# A minibinder against a TFIIB-type domain-containing protein

The starting design is a 66-residue minibinder with three strands and two helices, set against a TFIIB-type domain-containing protein from Halobacteriales.

Starting design: MRRLRVTVKAFDENGNEVSDVFKDEEFLEQFLEKQFELLNEIRGRDRDYTVRMGKYRLEVKFEFVR

Target: MEKVDIDAVEQAALSGPTDRRDLGRALGATDVAVMYYELDPGDKFSGGYHTHLDQEEIFLVLEGEAEFKTREPLRGSEPASGDAASEGAKLTVGAGEAIRFAPGEFQTGYNHYDNDDPVRGLALGAPAGMDETVSIVTCPDCGEEGEHDVDLDETGGVVTTTCRNCGFVIETEP

Computed backbone of the complex, before any changes:
Amino acid sequence: MEKVDIDAVEQAALSGPTDRRDLGRALGATDVAVMYYELDPGDKFSGGYHTHLDQEEIFLVLEGEAEFKTREPLRGSEPASGDAASEGAKLTVGAGEAIRFAPGEFQTGYNHYDNDDPVRGLALGAPAGMDETVSIVTCPDCGEEGEHDVDLDETGGVVTTTCRNCGFVIETEP
Amino acid sequence: MRRLRVTVKAFDENGNEVSDVFKDEEFLEQFLEKQFELLNEIRGRDRDYTVRMGKYRLEVKFEFVR
């Protein structure tokens, strides 16, 4: 068994001013990803809308009020109805509440800049790992904001991001 | 057709290259989120950035190629 103190886990500050700490890695978890977040007003859980094609995600808010937006239509393909399918839903998740996103549901979450308090919470993903994802990215070639397939080769050596609209390829070589 | 090549190197506090950190999936995911944010700034031009990610300094190069 493993136990960690959240305050002792190395802070990852690059995603803007967001305090992000990988508890899953610190605990040696293999089947579930567990990330601790502290978001000041204006901070985000992620850089934009994304979904995982195989992973469910759960956000559990411990303090403050997080706001989540979705982008996908309702199941059943209601594109012309003008329901949540065209603009997505907006949801508030406060202390003691949790929200789940199924595989394939686009979301972006943040602490609204008008709030007074930080958001503290956990993001859980299962199965663990970055496998196949789709992100909403403004294509640097065609200029359209849209879905991009993000694919990591098995060695982790190259990430390929492909615009679903025009096929433009971004190759990332860490 | 034309594509965008992104290369990145990570350096520790002493200036040593430590790019093995990108084998950590969470570290890689955090970098990709930053990369997508920077894409809005490049506006179709080759650009270089220096960014911080925790204690690491990252040198990121965006190149439009053939």

The binder's first strand pairs, backbone to backbone, with target Val169, Glu171 and Glu173. Its second helix lies across the target, reaching both nonpolar side chains, such as target Val137 and Val159, and charged ones, such as target Arg20 and Asp22.

All structures and outcomes here are computer predictions, and no binding has been measured. Each variant is compared with the working design, the best so far. Residues belong to the binder unless marked as the target's.

## 1. Val6, Val8, Phe27 and Glu29

Val6 and Val8 pair with the target's strand, touching target Thr172 and Pro174 respectively. In the second helix, Phe27 has no steady contact and Glu29 meets target Met130. What follows from Val6→Ile, Val8→Ile, Phe27→Leu and Glu29→Arg?

Result: The variant ranks about level and is set aside. Ile6 adds contact with target Ile170, while Ile8 loses a backbone hydrogen bond, so gain and loss may cancel.

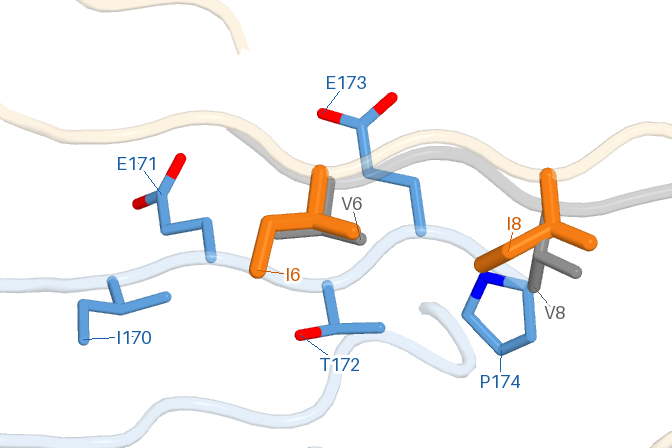
Val6→Ile and Val8→Ile beside target Ile170 to Pro174, with old side chains gray, new ones orange and target residues blue. In every panel, a dashed line is a polar contact in that particular model; the text follows the consensus of the predictions, so the two can differ.

## 2. Leu4, Glu25, Leu39 and Lys55

First-strand Leu4 rests against target Phe168 and Ile170. Helical Leu39 shares that isoleucine, Glu25 hydrogen-bonds to target Met130's backbone, and loop residue Lys55 grazes target Glu10. How do Leu4→Phe, Glu25→Lys, Leu39→Ile and Lys55→Gln fare?

Result: Predicted binding weakens, despite a salt bridge from Lys25 to target Asp131. Phe4 loses target Ile170 and the backbone bond to target Val169, suggesting that its ring disturbs the strand pairing.

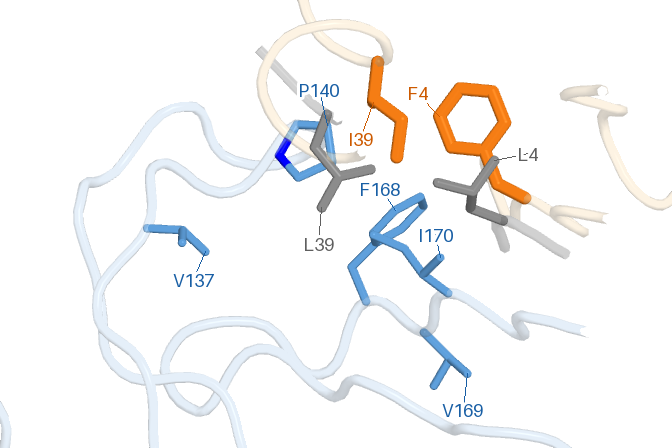
Leu4→Phe and Leu39→Ile near target Pro140, Phe168 and Ile170.

## 3. Arg5, Glu29, Phe31 and Lys55

First-strand Arg5 forms a salt bridge with target Glu173. Helical Glu29 and Phe31 touch target Met130 and Thr172 respectively, while Lys55 makes little contact. What do Arg5→Lys, Glu29→Asp, Phe31→Met and Lys55→Asn do?

Result: The ranking hardly moves, so the working design stays. Met31 still reaches target Thr172. The salt bridge and the contact with target Met130 disappear, so neither seems essential.

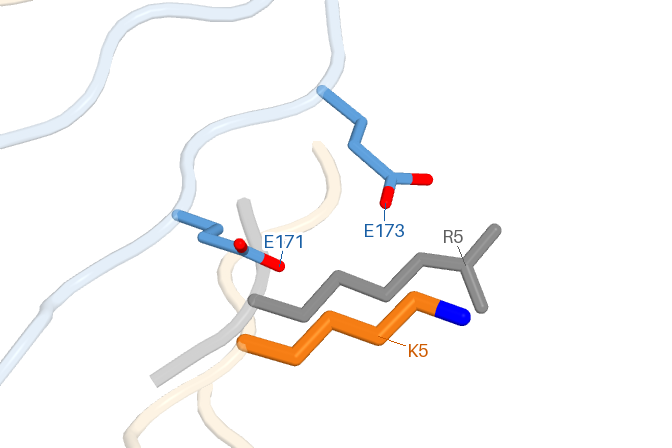
Arg5→Lys beside target Glu171 and Glu173.

## 4. Glu25 and Arg52

Glu25, early in the second helix, bonds to target Met130's backbone, while second-strand Arg52 has no steady partner. What happens with Glu25→Arg and Arg52→Gln?

Result: Predicted binding is essentially unchanged, and neither mutation is kept. Arg25 pairs with target Asp131 and touches target Leu152, perhaps merely replacing the lost hydrogen bond.

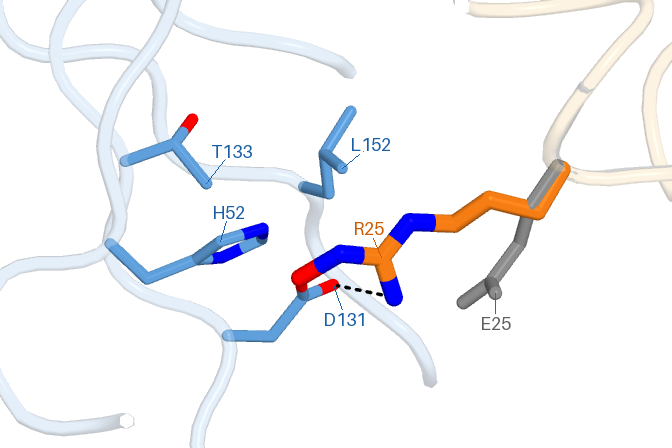
Glu25→Arg near target Asp131 and Leu152, with the old binder superimposed on the new pose.

## 5. Arg2 and Leu4

Arg2, just before the first strand, brushes target Asp141 and Phe168. Leu4 sits against target Phe168 and Ile170. What is the effect of Arg2→Lys with Leu4→Asp?

Result: The variant ranks far worse and has no reliable binding orientation. Lysine preserves the charge at position 2, so the likelier cause is aspartate, whose charge is costly to bury against nonpolar groups.

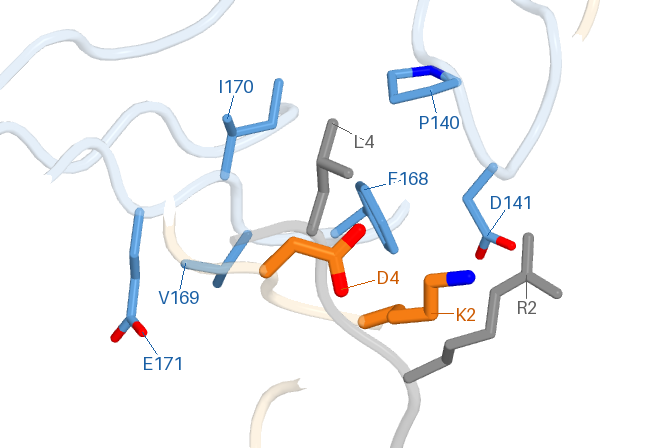
Leu4→Asp and Arg2→Lys near target Asp141, Phe168 and Ile170, with the variant superimposed on the earlier pose.

## 6. Glu37 and Phe64

Helical Glu37 only skims target Gly47, and third-strand Phe64 lies against target Pro140 and Phe168. How does the complex respond to Glu37→Trp and Phe64→Leu?

Result: The pair is predicted to destabilize it severely, leaving the binder's placement uncertain. Losing the aromatic ring at 64 or adding bulk at 37 could be responsible.

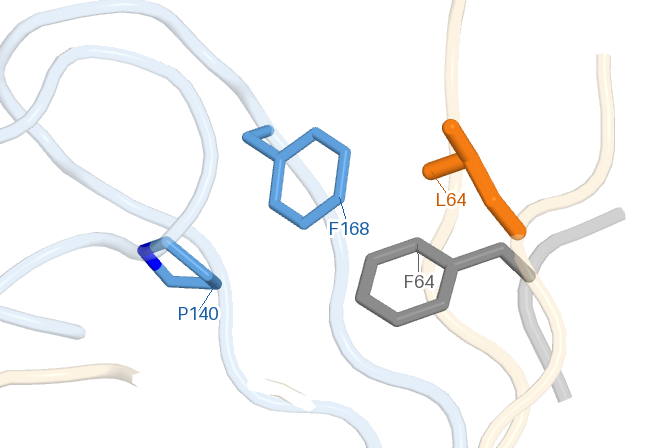
Phe64→Leu beside target Pro140 and Phe168.

## 7. Arg2 and Glu26

Arg2 contacts the target only lightly. Helical Glu26 touches target Met35 and sits near the like charge of target Asp22. What comes of Arg2→Ala and Glu26→Leu?

Result: Neither better nor worse in rank, the variant is dropped. Leu26 removes the charge conflict and meets target Ala12 and Met35, but Gln30 loses target Arg20, possibly offsetting any benefit.

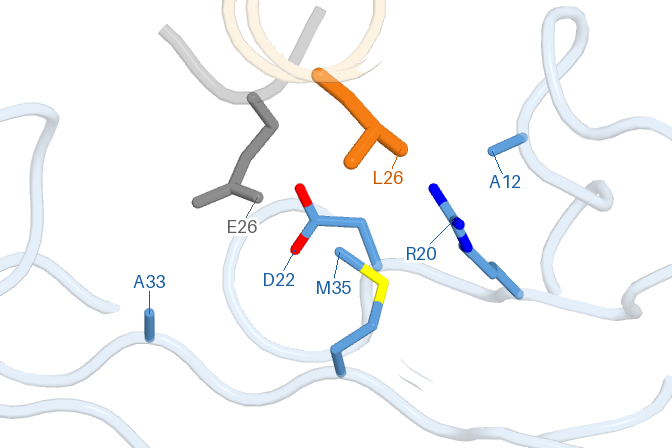
Glu26→Leu among target Ala12, Asp22 and Met35.

## 8. Arg2 and Gly54

Both are loop residues, Arg2 brushing target Asp141 and Phe168, and Gly54 brushing target Ala13 and Leu14. What do Arg2→Tyr and Gly54→His bring?

Result: They are predicted to leave binding about the same and are not retained. Tyr2 meets target Phe168 and His54 meets target Gly16, but these peripheral contacts apparently add little.

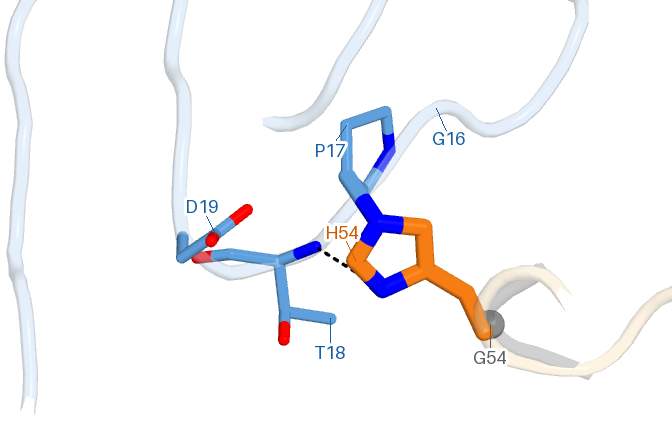
Gly54→His near target Gly16 and Pro17, with the old binder superimposed on the new pose.

## 9. Glu26 and Glu33

In the second helix, Glu26 faces target Asp22, while Glu33 forms a salt bridge with target Arg20 and touches target Ser46. How do Glu26→Asn and Glu33→Asp compare?

Result: Predicted to bind more tightly, this variant becomes the working design. Asn26 hydrogen-bonds to target Asp22, and Asp33 trades its salt bridge for a bond to target Gly47's backbone. Since leucine at 26 brought no gain, these new bonds may matter more than charge relief alone, though neither mutation is isolated.

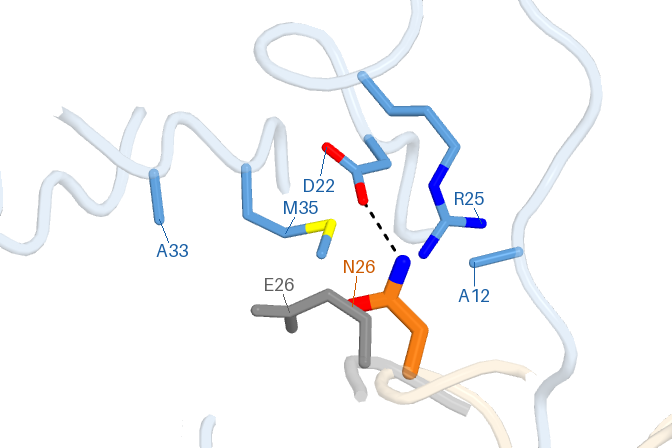
Glu26→Asn near target Asp22, Arg25 and Met35.

## 10. Leu4, Val6, Phe31 and Glu37

Leu4 now touches target Pro140, Phe168 and Ile170. Val6 meets target Thr172, which Phe31 grazes, and Glu37 has no steady contact. What follows from Leu4→Met, Val6→Trp, Phe31→Leu and Glu37→Gln?

Result: The combination ranks worse. Trp6 reaches target Ile170, but Met4 loses both that residue and target Pro140. Leucine's branched shape may fill this patch better.

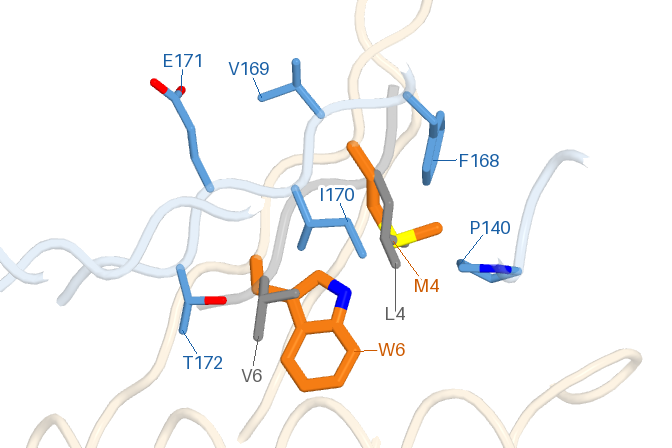
Leu4→Met and Val6→Trp along target Pro140 and Phe168 to Thr172.

## 11. Leu4 and Asn26

Leu4 covers its nonpolar patch, and Asn26 bonds to target Asp22. What happens with Leu4→Asn and Asn26→Gln?

Result: The mutations are predicted to impair binding greatly, and no dependable pose emerges. The resemblance to the Asp4 variant suggests that even an uncharged polar group suits this patch poorly, although Gln26 may contribute.

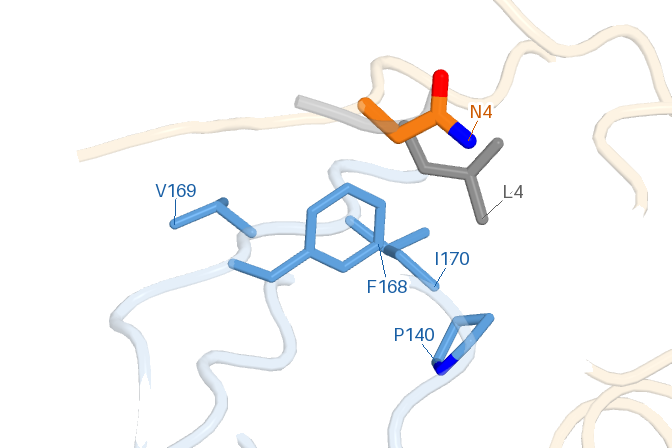
Leu4→Asn near target Pro140, Phe168 and Ile170.

## 12. Asn26 and Asn40

These helical asparagines hydrogen-bond to target Asp22 and Thr138 respectively. How do Asn26→Arg and Asn40→Met affect the complex?

Result: They are predicted to destabilize it. Arg26 lies against target Arg20 and Met35 without pairing with the aspartate, and Met40 simply touches target Thr138. Packing probably fails to repay the lost hydrogen bonds.

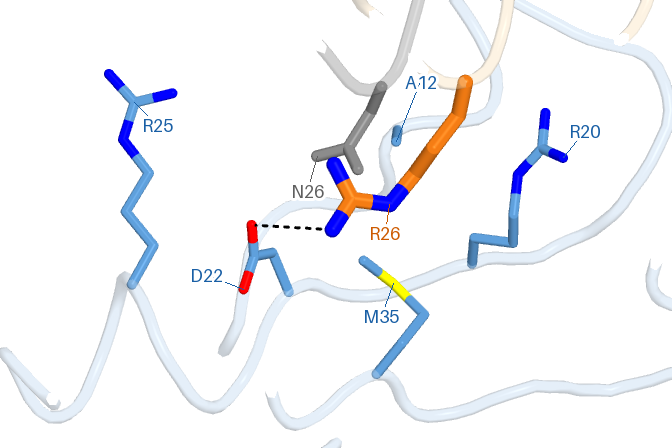
Asn26→Arg among target Arg20, Asp22 and Met35.

## 13. Glu25 and Gly54

Glu25 now rests on target Met130, and Gly54 skims target Leu14 and Ser15. What is the outcome of Glu25→Arg with Gly54→Met?

Result: The variant ranks worse, and the binder shifts. Met54 reaches target Pro17, while Asp24 loses its salt bridge to target Arg25 and Asn26 its bond to target Asp22. The same arginine mutation was tolerated earlier, so Met54 or the changed background may be responsible.

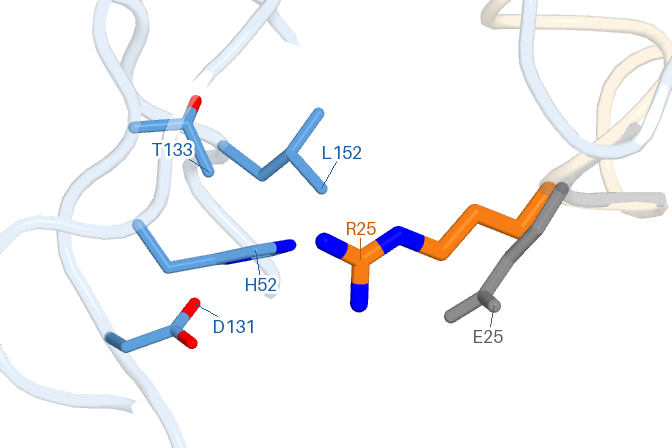
Glu25→Arg near target Asp131, Thr133 and Leu152, with the old binder superimposed on the new pose.

## 14. Val8, Glu29, Gln30 and Glu63

Val8 touches target Pro174. Helical Gln30 bonds to target Leu14's backbone and meets target Arg20, which Glu29 grazes. Third-strand Glu63 has no steady partner. What do Val8→Pro, Glu29→Arg, Gln30→Ala and Glu63→Arg do?

Result: They are predicted to improve binding, and all four enter the working design. Pro8 retains target Pro174, Ala30 nestles against target Leu14, and neither arginine makes steady contact. Phe31, Phe36 and Ile42 gain packing, so the helix may seat more closely, but no single mutation can be credited.

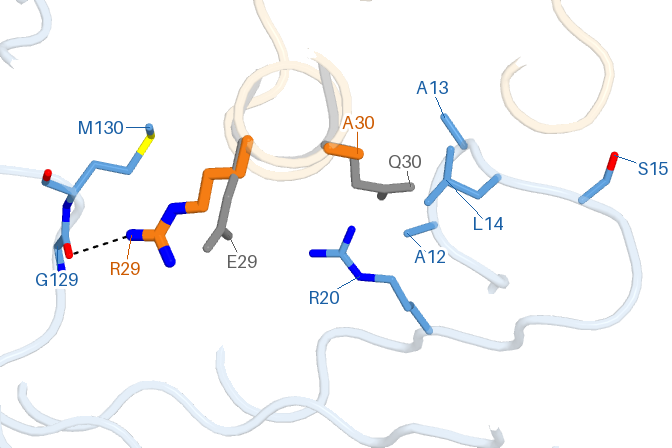
Gln30→Ala and Glu29→Arg near target Leu14, Arg20 and Met130.

## 15. Arg3, Val6, Arg29 and Phe36

First-strand Arg3 forms a salt bridge with target Glu171, Val6 meets target Thr172, and Arg29 has no steady partner. Helical Phe36 spans target Ser135, Val137, Val150 and Thr161. How do Arg3→Glu, Val6→Ile, Arg29→Leu and Phe36→Leu fare?

Result: Weaker binding is predicted. Glu3 puts like charges together, and the smaller Leu36 no longer reaches target Val150 or Thr161. Either change could explain the decline.

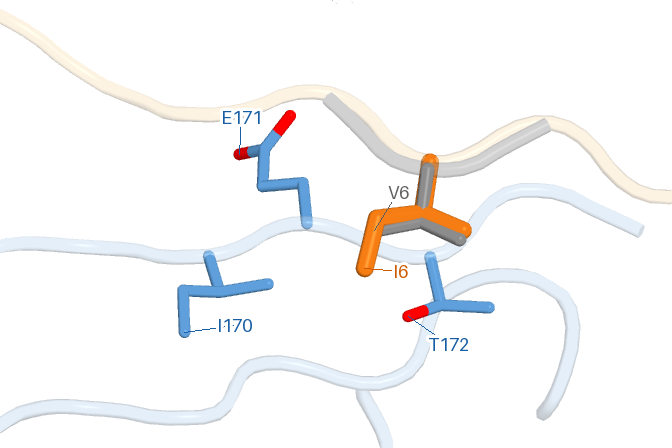
Val6→Ile beside target Ile170, Glu171 and Thr172.

## 16. Arg2, Arg5, Arg29 and Asp33

Arg2 now forms a salt bridge with target Asp141, Arg5 brushes target Glu171 and Glu173, and Arg29 lacks steady contact. Asp33 sits against target Ser46 and Gly47. What comes of Arg2→Leu, Arg5→Tyr, Arg29→Glu and Asp33→Gln?

Result: This set ranks worse. Gln33 keeps the backbone bond to target Gly47 but loses target Ser46, and Leu2 gives up the salt bridge. Reduced positive charge may also matter against this acidic target.

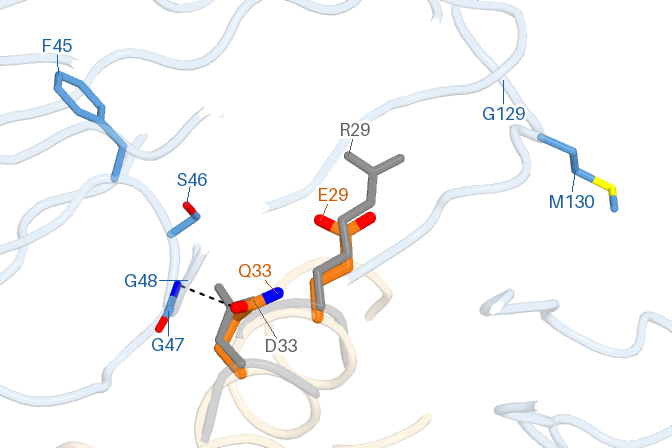
Asp33→Gln and Arg29→Glu near target Ser46, Gly47 and Met130.

## 17. Ala30 and Tyr56

Ala30 touches target Leu14, and third-strand Tyr56 touches target Ala13. What is the effect of Ala30→Glu and Tyr56→Phe?

Result: The variant is predicted to bind more weakly. Glu30 gains a salt bridge with target Arg20, but both contacts with the target's loop vanish. Close packing there may be worth more than the charge pair.

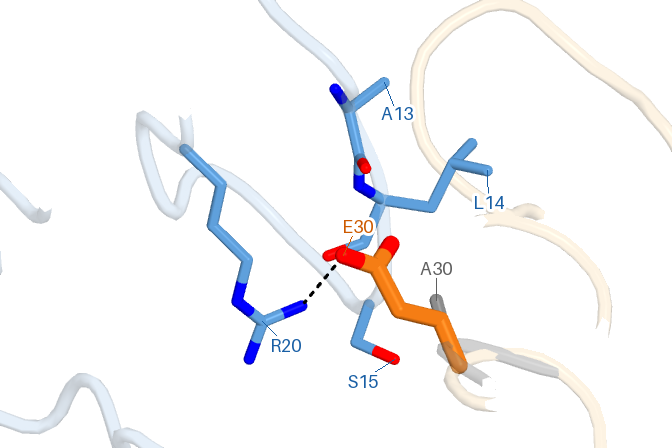
Ala30→Glu near target Leu14 and Arg20.

## 18. Arg5 and Glu37

Arg5 lightly contacts target Glu171 and Glu173, as Glu37 does target Lys44 and Gly47. What happens with Arg5→Trp and Glu37→Arg?

Result: The pair is predicted to impair binding. Trp5 lies against both glutamates but cannot balance their charge, and Arg37 approaches target Lys44. Poorer charge matching is a plausible cause.

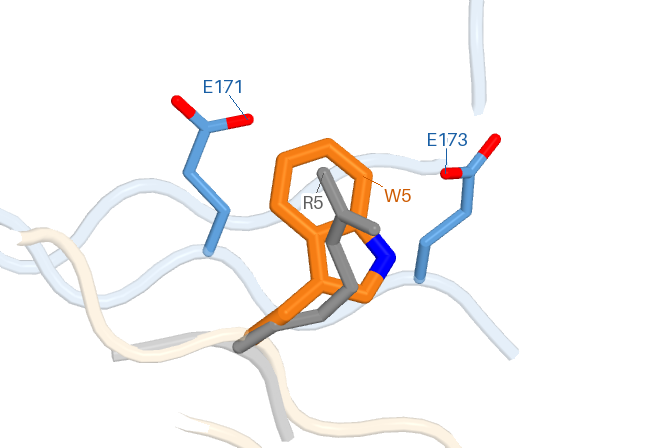
Arg5→Trp beside target Glu171 and Glu173.

## 19. Arg3, Pro8, Phe31 and Lys55

Arg3 pairs with target Glu171, Pro8 touches target Pro174, Phe31 meets target Thr172, and Lys55 grazes target Ser15. How do Arg3→Tyr, Pro8→Ile, Phe31→Ser and Lys55→Gln compare?

Result: The variant ranks worse, although Ile8 bonds to target Glu173's backbone. Tyr3 forfeits the salt bridge, Ser31 has no steady contact, and Phe36 and Ile42 lose some packing. These losses probably outweigh the new bond.

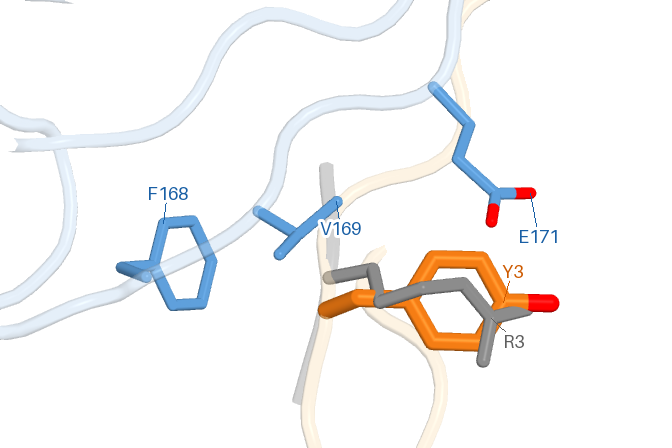
Arg3→Tyr near target Val169 and Glu171.

## What this target wants from a binder

The best design comes from variant 14 and carries Val8→Pro, Glu26→Asn, Glu29→Arg, Gln30→Ala, Glu33→Asp and Glu63→Arg. It ranks far better than the start, with a confidently predicted interface.

Final design: MRRLRVTPKAFDENGNEVSDVFKDENFLRAFLDKQFELLNEIRGRDRDYTVRMGKYRLEVKFRFVR

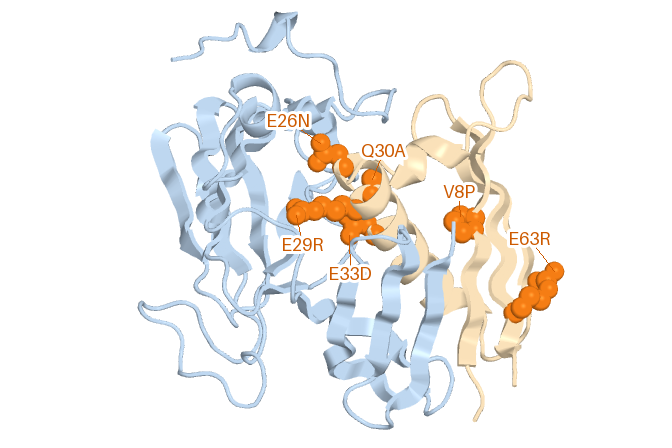
The whole final complex, with the target pale blue, the binder pale orange and side chains that differ from the start as orange spheres.

The predictions favor a strand that pairs with target Val169 to Glu173 through positions 4 and 6. Leucine suits position 4, against target Pro140, Phe168 and Ile170: every variant replacing it ranks worse, and those with polar replacements far worse. Arg2 and Arg3 complement target Asp141 and Glu171.

Along the helix, they favor large nonpolar side chains at 31 and 36, a small one at 30 against target Leu14, and short hydrogen-bonding ones at 26, 33 and 40, facing target Asp22, Gly47 and Thr138. Tyr56 and Phe64 add aromatic packing on target Ala13 and Phe168.

The predictions argue against polarity at position 4, like charges beside target Glu171 or Lys44, and trading close packing for a new salt bridge. Because mutations always come in groups, each of these preferences remains an inference.